The surface this binder covers is formed mostly by helices, with a patch of aromatic and aliphatic side chains bordered by charged ones. It belongs to an Hpt domain-containing protein from Promicromonosporaceae.

Target sequence: MTPRMTPGLTPGMAVAWQSLVDDLDGDRAAVAGFAGSWAGLLPHRTGMLIEALGHADADAARDVLLTLTCTADMLGVDRLADAASRGLDALEDEGVDGARKHVEHIADEARTAAIHVAGALAQESWSNR

Starting design, a 69-residue minibinder: DDEDELFDAFLKKMSDDNKKTVKKFFKALIKYMERKKLKKEKKKALKKEFKYLVVDLYKKWLKEKKKKQ

Predicted complex (target, then binder):
């Protein structure tokens, strides 16, 4: 029997999004807008990473990896944050060639993150509240 | 810097409701950075990404308004 994952809000996202709601004085719509905008930019961020590494532009790659790590952590998207952090570590330890080994996994986790955010935004608790 | 100028220009074009939402995001960002005790480099990355997200969100709000006209 295949394990089932509820599409949408993961436990890490639930904690992080509630913390943001608390910081925003209960404004759940603002958090939903922020998360949606972030998820919509993930294909662009993945493309930027691929382009930077394809041109051996370590500084550009570092900027994208830091951005993905920090913003995913802020939203509780722990798998993407971890994947991007490992890519950043590989860039620092082994240069561009090291980071290139992580690109496919980071792109996969970015696609998964977008699905989880879309699912979470479709849930009644986040859709109009 | 060029990101700050683009951001300021977008702020001037926003409705009062959108500006209120952006200010709430800045408040949340500051609290997050304090909770995590982020170092200078990570703070810089988050502030930069936040400005890009605000620009993208503003473009989506503009699109939604045109769709309803």
């Amino acid at each position: 029997m295949t394990p089932r994952m509820t599409p949408g809000l993961t436990p890490g996202m639930a904690v992080a999004w509630q913390s943001l709601v608390d910081d925003l004085d209960g404004d759940r719509a603002a958090v939903a807008g922020f998360a949606g905008s972030w998820a919509g930019l993930l294909p662009h961020r993945t493309g930027m990473l691929i382009e930077a590494l394809g041109h051996a532009d370590a500084d550009a790659a570092r900027d994208v990896l830091l951005t993905l790590t920090c913003t995913a952590d802020m939203l509780g998207v722990d798998r993407l944050a971890d994947a991007a952090s490992r890519g950043l570590d590989a860039l620092e330890d082994e240069g561009v060639d090291g980071a290139r080994k992580h690109v496919e996994h980071i792109a996969d986790e970015a696609r998964t993150a977008a699905i989880h955010v879309a699912g979470a935004l479709a849930q009644e608790s986040w859709s109009n509240r | 810097d060029d990101e700050d100028e683009l951001f300021d220009a977008f702020l001037k074009k926003m409705s009062d409701d959108n500006k209120k939402t952006v200010k709430k995001f800045f408040k949340a960002l500051i609290k997050y950075m304090e909770r995590k005790k982020l170092k200078k480099e990570k703070k810089k990355a988050l502030k930069k990404e936040f400005k890009y997200l605000v620009v993208d969100l503003y473009k989506k709000w503009l699109k939604e308004k045109k769709k309803k006209q």

Every structure and binding outcome here is a computational prediction, not a measurement. The binder's second helix runs past target D23, L24 and M74, and its third crosses target F34, W38, R45 and C70. Each variant is built on, and compared with, the best design so far, called the parent.

Should F to L at position 25 and Y to H at position 52 be made together, recognition of the target is predicted to improve. In helix 2, leucine keeps phenylalanine's contact with target F34 and trades target A30 for L24. In helix 3, tyrosine only grazes target L41 and R45, whereas histidine hydrogen-bonds to that arginine. Neighbouring contacts shift too, so the gain could come from the packing, the hydrogen bond or both. Both edits are carried forward.

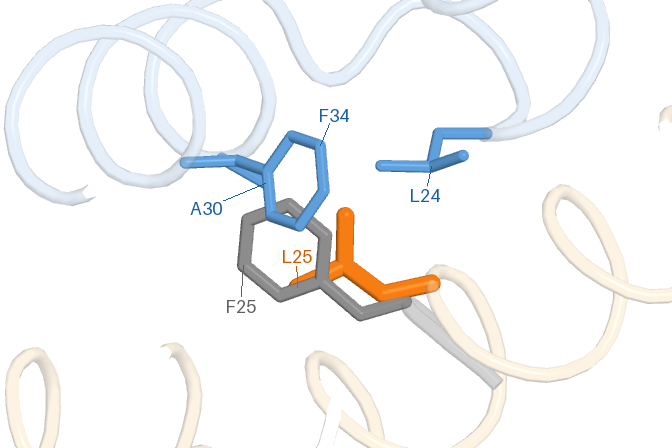
F to L at position 25, with the old side chain gray, the new one orange, and target L24, A30 and F34 blue. Each close-up shows one of several predicted models, with close polar atoms joined by dashes; the discussion ignores those that don't recur across predictions.

A to Q at position 45 with L to S at position 57 seems to hurt predicted binding. In the parent, the alanine brushes target L66 and T67, and the leucine rests against target G33. The variant cannot be placed reliably, so crowding by glutamine and loss of leucine's nonpolar cover are only possibilities. Neither edit is kept.

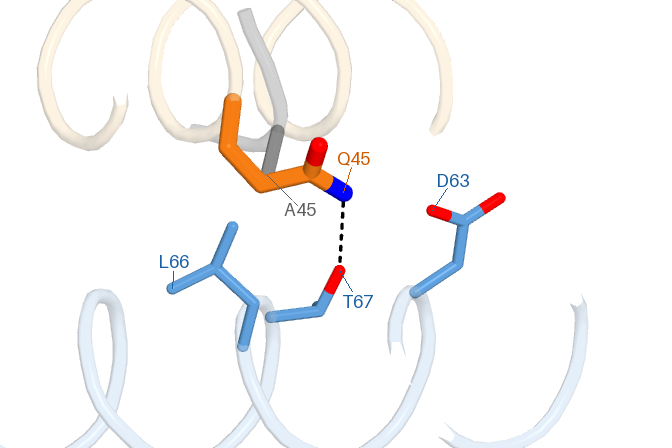
A to Q at position 45, beside target D63, L66 and T67.

For Y to F at position 32, the computed verdict is beneficial. This helix 2 ring still lies against target D73 and M74, but gives up its hydrogen bond to the aspartate, and binder K31 loses a salt bridge to target D23. The site may prefer a plain nonpolar ring, since a partly buried hydroxyl does not always repay the cost of shedding water. The edit joins the parent.

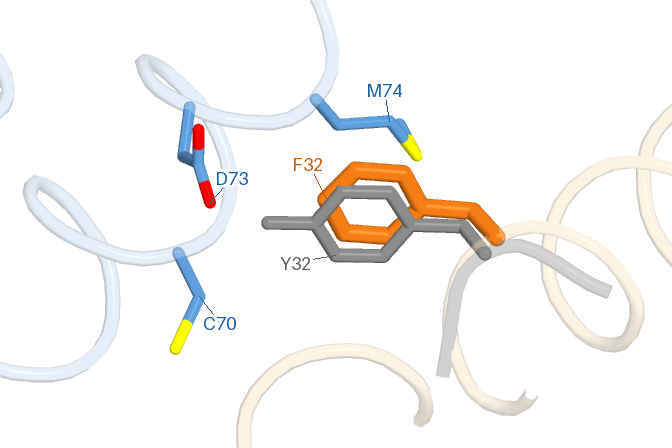
Y to F at position 32, with target C70, D73 and M74.

The predicted outcome for L to V at position 53, against the parent, is a large gain. Both side chains reach from helix 3 to target F34, S37 and W38, and only leucine extends to target L41. The shorter valine, branched at its beta carbon, probably fits this aromatic patch with less crowding. It is carried forward.

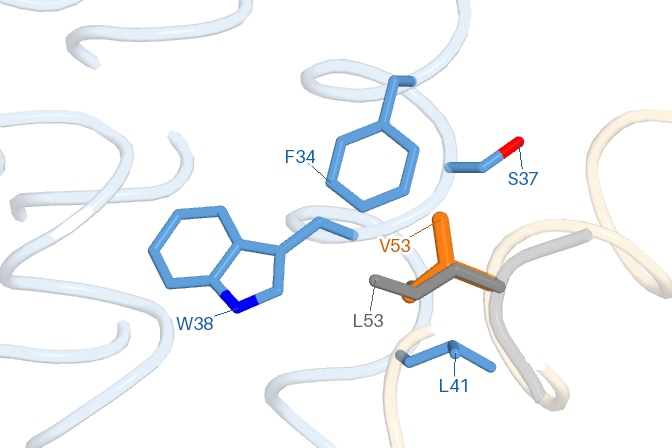
L to V at position 53, facing target F34, S37, W38 and L41.

Should K to R at position 24 be made, recognition is expected to continue essentially unaltered. Arginine preserves lysine's salt bridge to target D27 and adds a hydrogen bond to the backbone of target L24. Either positive side chain apparently serves, and the parent keeps lysine.

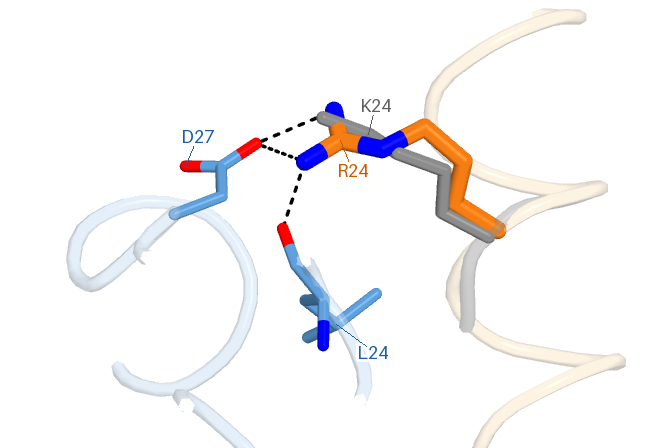
K to R at position 24, with target L24 and D27.

L to A at position 25 seems to hurt modelled binding badly. The parent's leucine nestles among target L24, A30 and F34, while the alanine variant finds no dependable placement. A lone methyl group is probably too small to fill this hydrophobic site, so leucine stays.

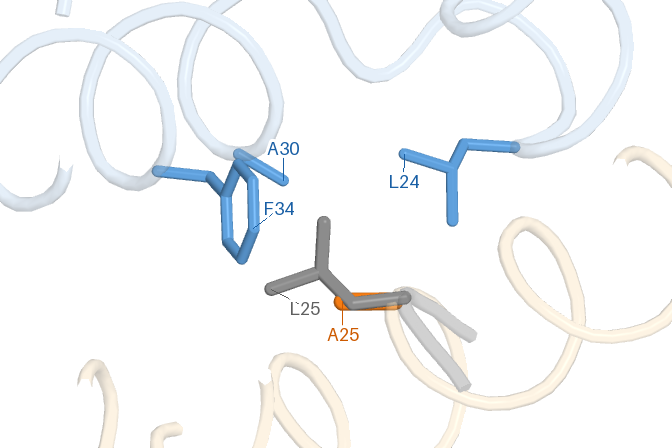
L to A at position 25, among target L24, A30 and F34.

For L to K at position 6, the computed verdict is inconsequential. The position lies in helix 1, where neither side chain makes lasting contact with the target. The edit is set aside.

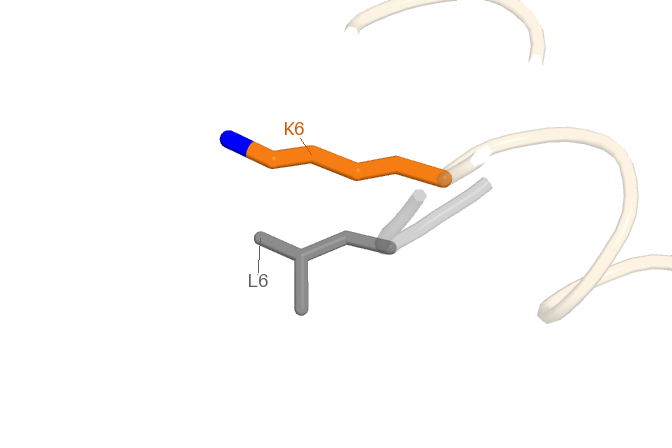
L to K at position 6, with no target residue near enough to draw.

The predicted outcome for K to R at both positions 24 and 48 is a wash. Binder R24 again pairs with target D27 and bonds to the backbone of target L24. In helix 3, R48 just reaches target D63 and T67, where lysine has no stable partner. Such glancing contact seems to add little, and the parent stands.

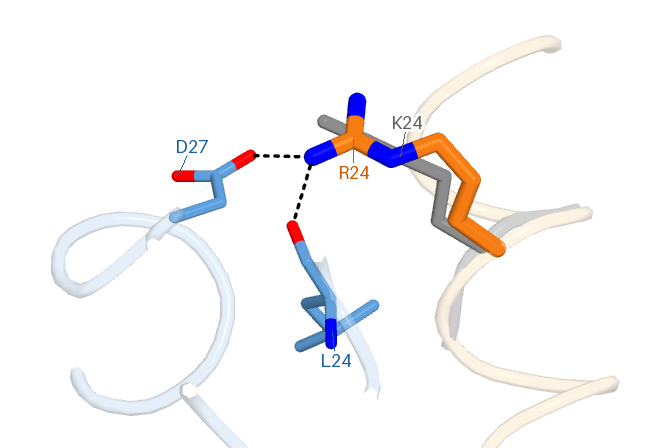
K to R at position 24, next to target L24 and D27.

Should K to D at position 27 and K to R at position 48 be made, predicted recognition stays about level. Binder position 27, in helix 2, holds no lasting contact with either charge, which may explain why the reversal is tolerated. Binder R48 only skims target D63. Both edits are dropped.

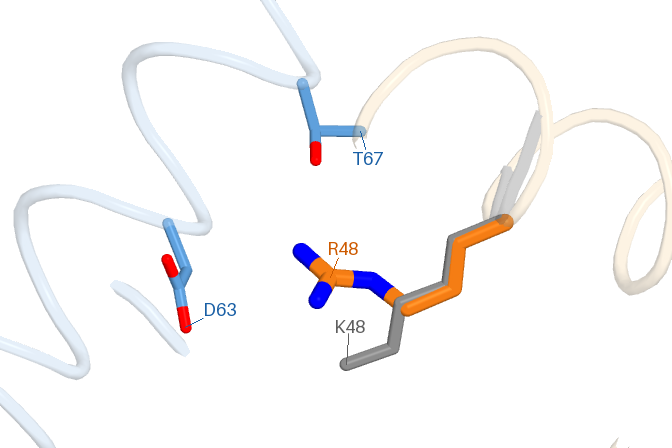
K to R at position 48, near target D63 and T67.

K to R at position 24 with V to I at position 53 seems binding-neutral in the prediction. The arginine behaves much as before, and isoleucine meets the same target F34, S37 and W38 as valine. Isoleucine has leucine's size but valine's beta branch, which suggests that shape matters here as well as volume. The parent is unchanged.

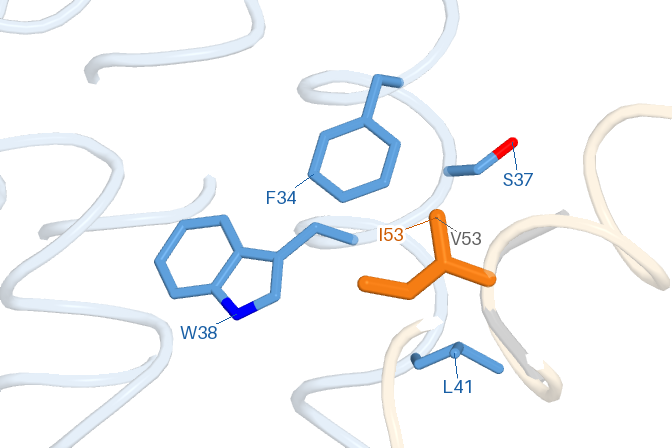
V to I at position 53, with target F34, S37, W38 and L41.

For F to A at position 50, the computed verdict is little change. From helix 3, alanine still touches target F34, as the ring does in the parent. A large interface residue can evidently be dispensable, though with no gain the edit is not adopted.

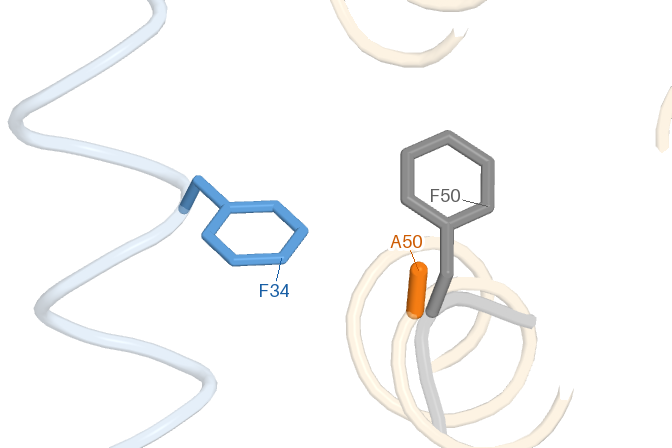
F to A at position 50, beside target F34.

The modelled outcome for D to E at position 56 is a draw with the parent. Aspartate hydrogen-bonds to target S37, whereas the longer glutamate leans on target L41 instead. Neither arrangement appears preferable, and aspartate remains.

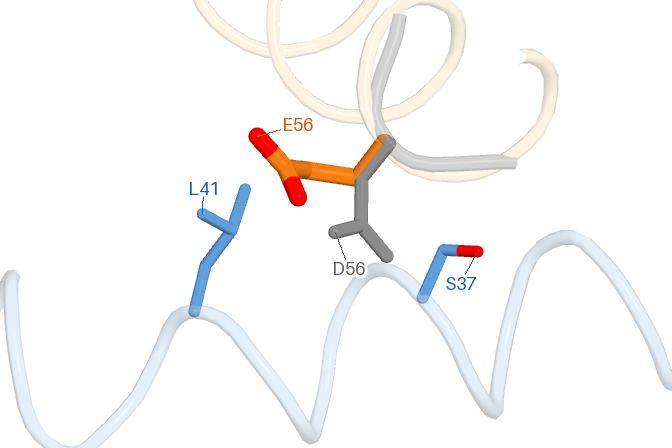
D to E at position 56, with target S37 and L41.

Should K to R at position 68 be made, recognition is expected to hold steady. At this far end of helix 3, neither residue engages the target consistently, and lysine is retained.

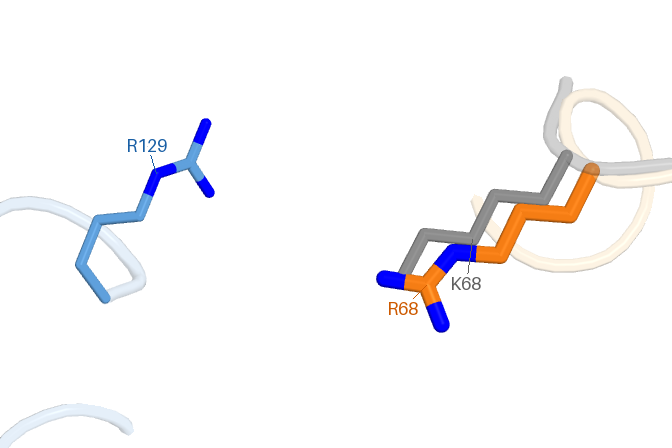
K to R at position 68, with target R129.

E to K at position 41 seems to leave predicted binding where it is. The glutamate, early in helix 3, forms a salt bridge with target R62 and touches target L66. Lysine instead puts a positive charge near that arginine. The contacts do not explain why this is tolerated, although water may screen the repulsion. The parent keeps glutamate.

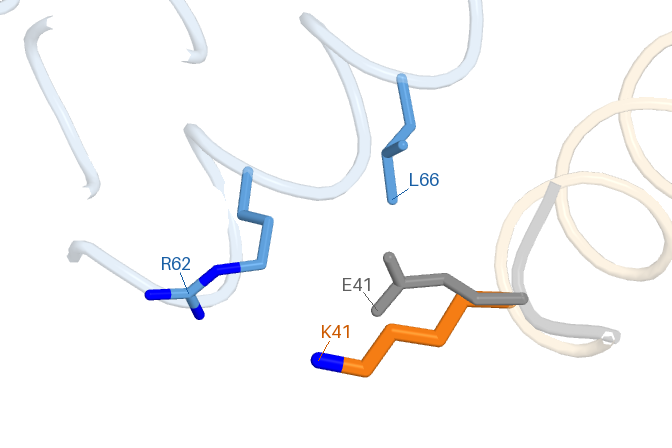
E to K at position 41, near target R62 and L66.

For E to W at position 49, the computed verdict is strongly detrimental. Glutamate lies against target T67 and T71 and forms a salt bridge with target R45. Tryptophan sacrifices that bridge while reaching target F34, W38 and M74. Meanwhile binder V53 loses target S37 and W38, and binder A45 loses target L66, so the bulky ring may be prying helix 3 out of place. The edit is rejected.

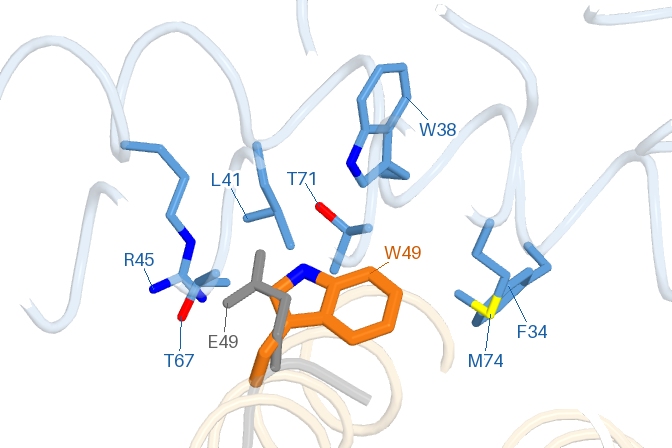
E to W at position 49, amid target F34, W38, R45, T67, T71 and M74.

The predicted outcome for R to N at position 35 with E to D at position 49 is a large loss. In helix 2, asparagine forfeits arginine's hydrogen bond to target S19 and salt bridge to target D23. Aspartate keeps the bridge to target R45 and contact with target T67 and T71. Elsewhere, binder K31 gains a bridge to target D23, and binder L25 slips off target A30. The missing arginine is the visible suspect, but the shorter acid may contribute too. Neither edit is kept.

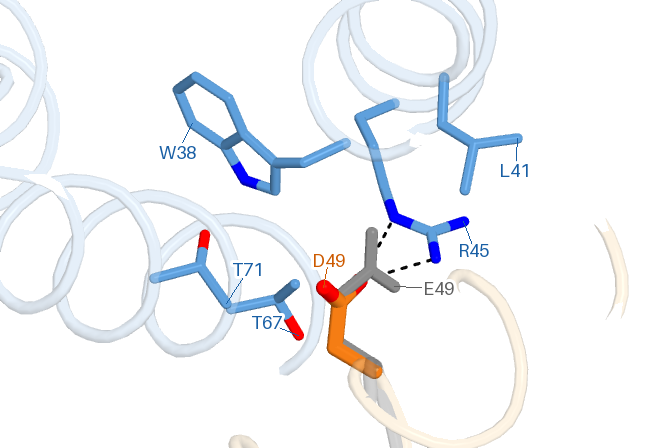
E to D at position 49, with target W38, L41, R45, T67 and T71.

Should V to F at position 53 be made, recognition is predicted to deteriorate sharply. Valine's seat on target F34, S37 and W38 gives way to a complex with no trustworthy arrangement. The ring is probably too large for the space, and the edit is discarded.

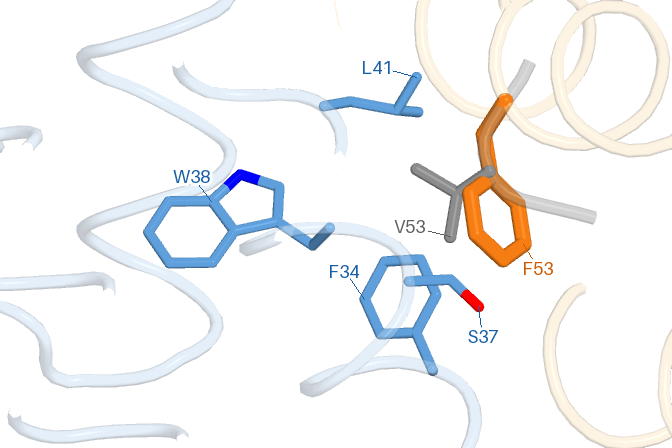
V to F at position 53, beside target F34, S37, W38 and L41.

D to Q at position 56 seems neutral for modelled binding. Like glutamate, glutamine exchanges the hydrogen bond to target S37 for contact with target L41. Neither that bond nor the negative charge looks essential, and the parent stands.

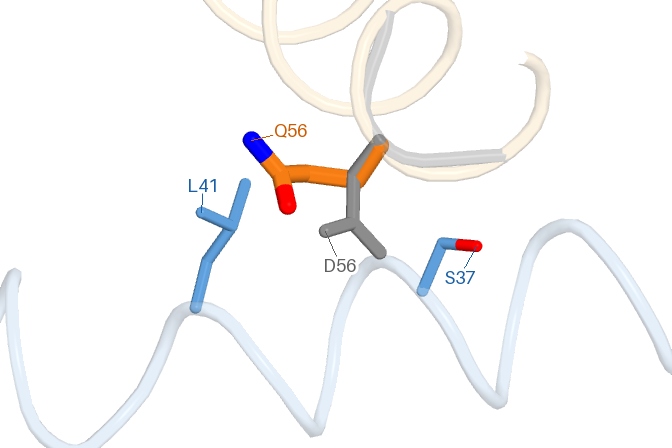
D to Q at position 56, near target S37 and L41.

For V to A at position 53, the computed verdict is severely detrimental. The variant has no reliable placement, so its contacts cannot be read. Alanine presumably leaves a gap where valine meets target F34, S37 and W38, and valine stays.

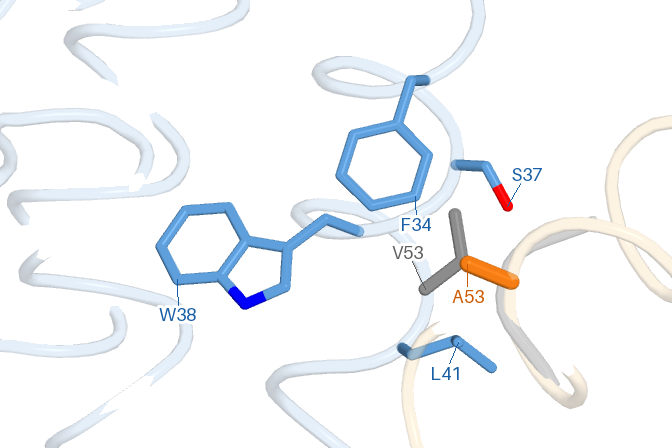
V to A at position 53, facing target F34, S37, W38 and L41.

The best design overall carries F to L at position 25, Y to F at position 32, Y to H at position 52 and L to V at position 53. It is predicted to bind far better than the start, with a confidently modelled interface.

Its sequence: DDEDELFDAFLKKMSDDNKKTVKKLFKALIKFMERKKLKKEKKKALKKEFKHVVVDLYKKWLKEKKKKQ

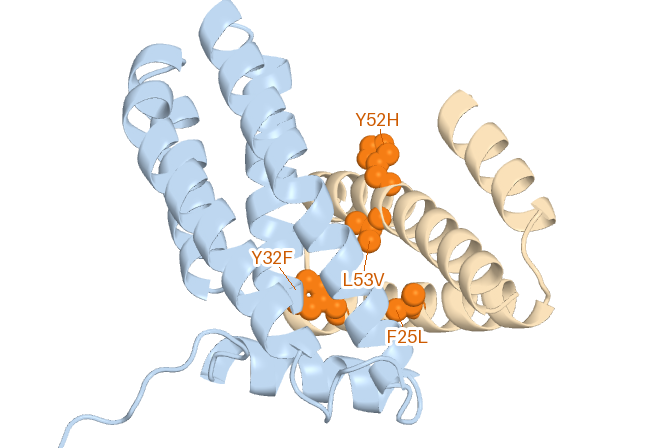
The whole complex, with the target pale blue, the binder pale orange and the side chains that differ from the start as orange spheres.

The predictions favor closely fitted, medium-sized hydrophobic side chains around target F34. Binder position 53 wants valine or isoleucine, with leucine, phenylalanine and alanine all far behind. Leucine suits position 25, and phenylalanine is preferred to tyrosine at position 32, against target D73 and M74.

Around this core, they favor keeping binder E49 and H52 on target R45, and binder R35 on target S19 and D23, although the evidence for H52 and R35 comes only from paired edits. Binder positions 6, 24, 27, 41, 48, 50, 56 and 68 tolerate the substitutions tried. The changes to avoid are shrinking position 25 or 53 to alanine, forcing a large ring into position 49 or 53, shortening R35 and E49 together, and combining glutamine at 45 with serine at 57.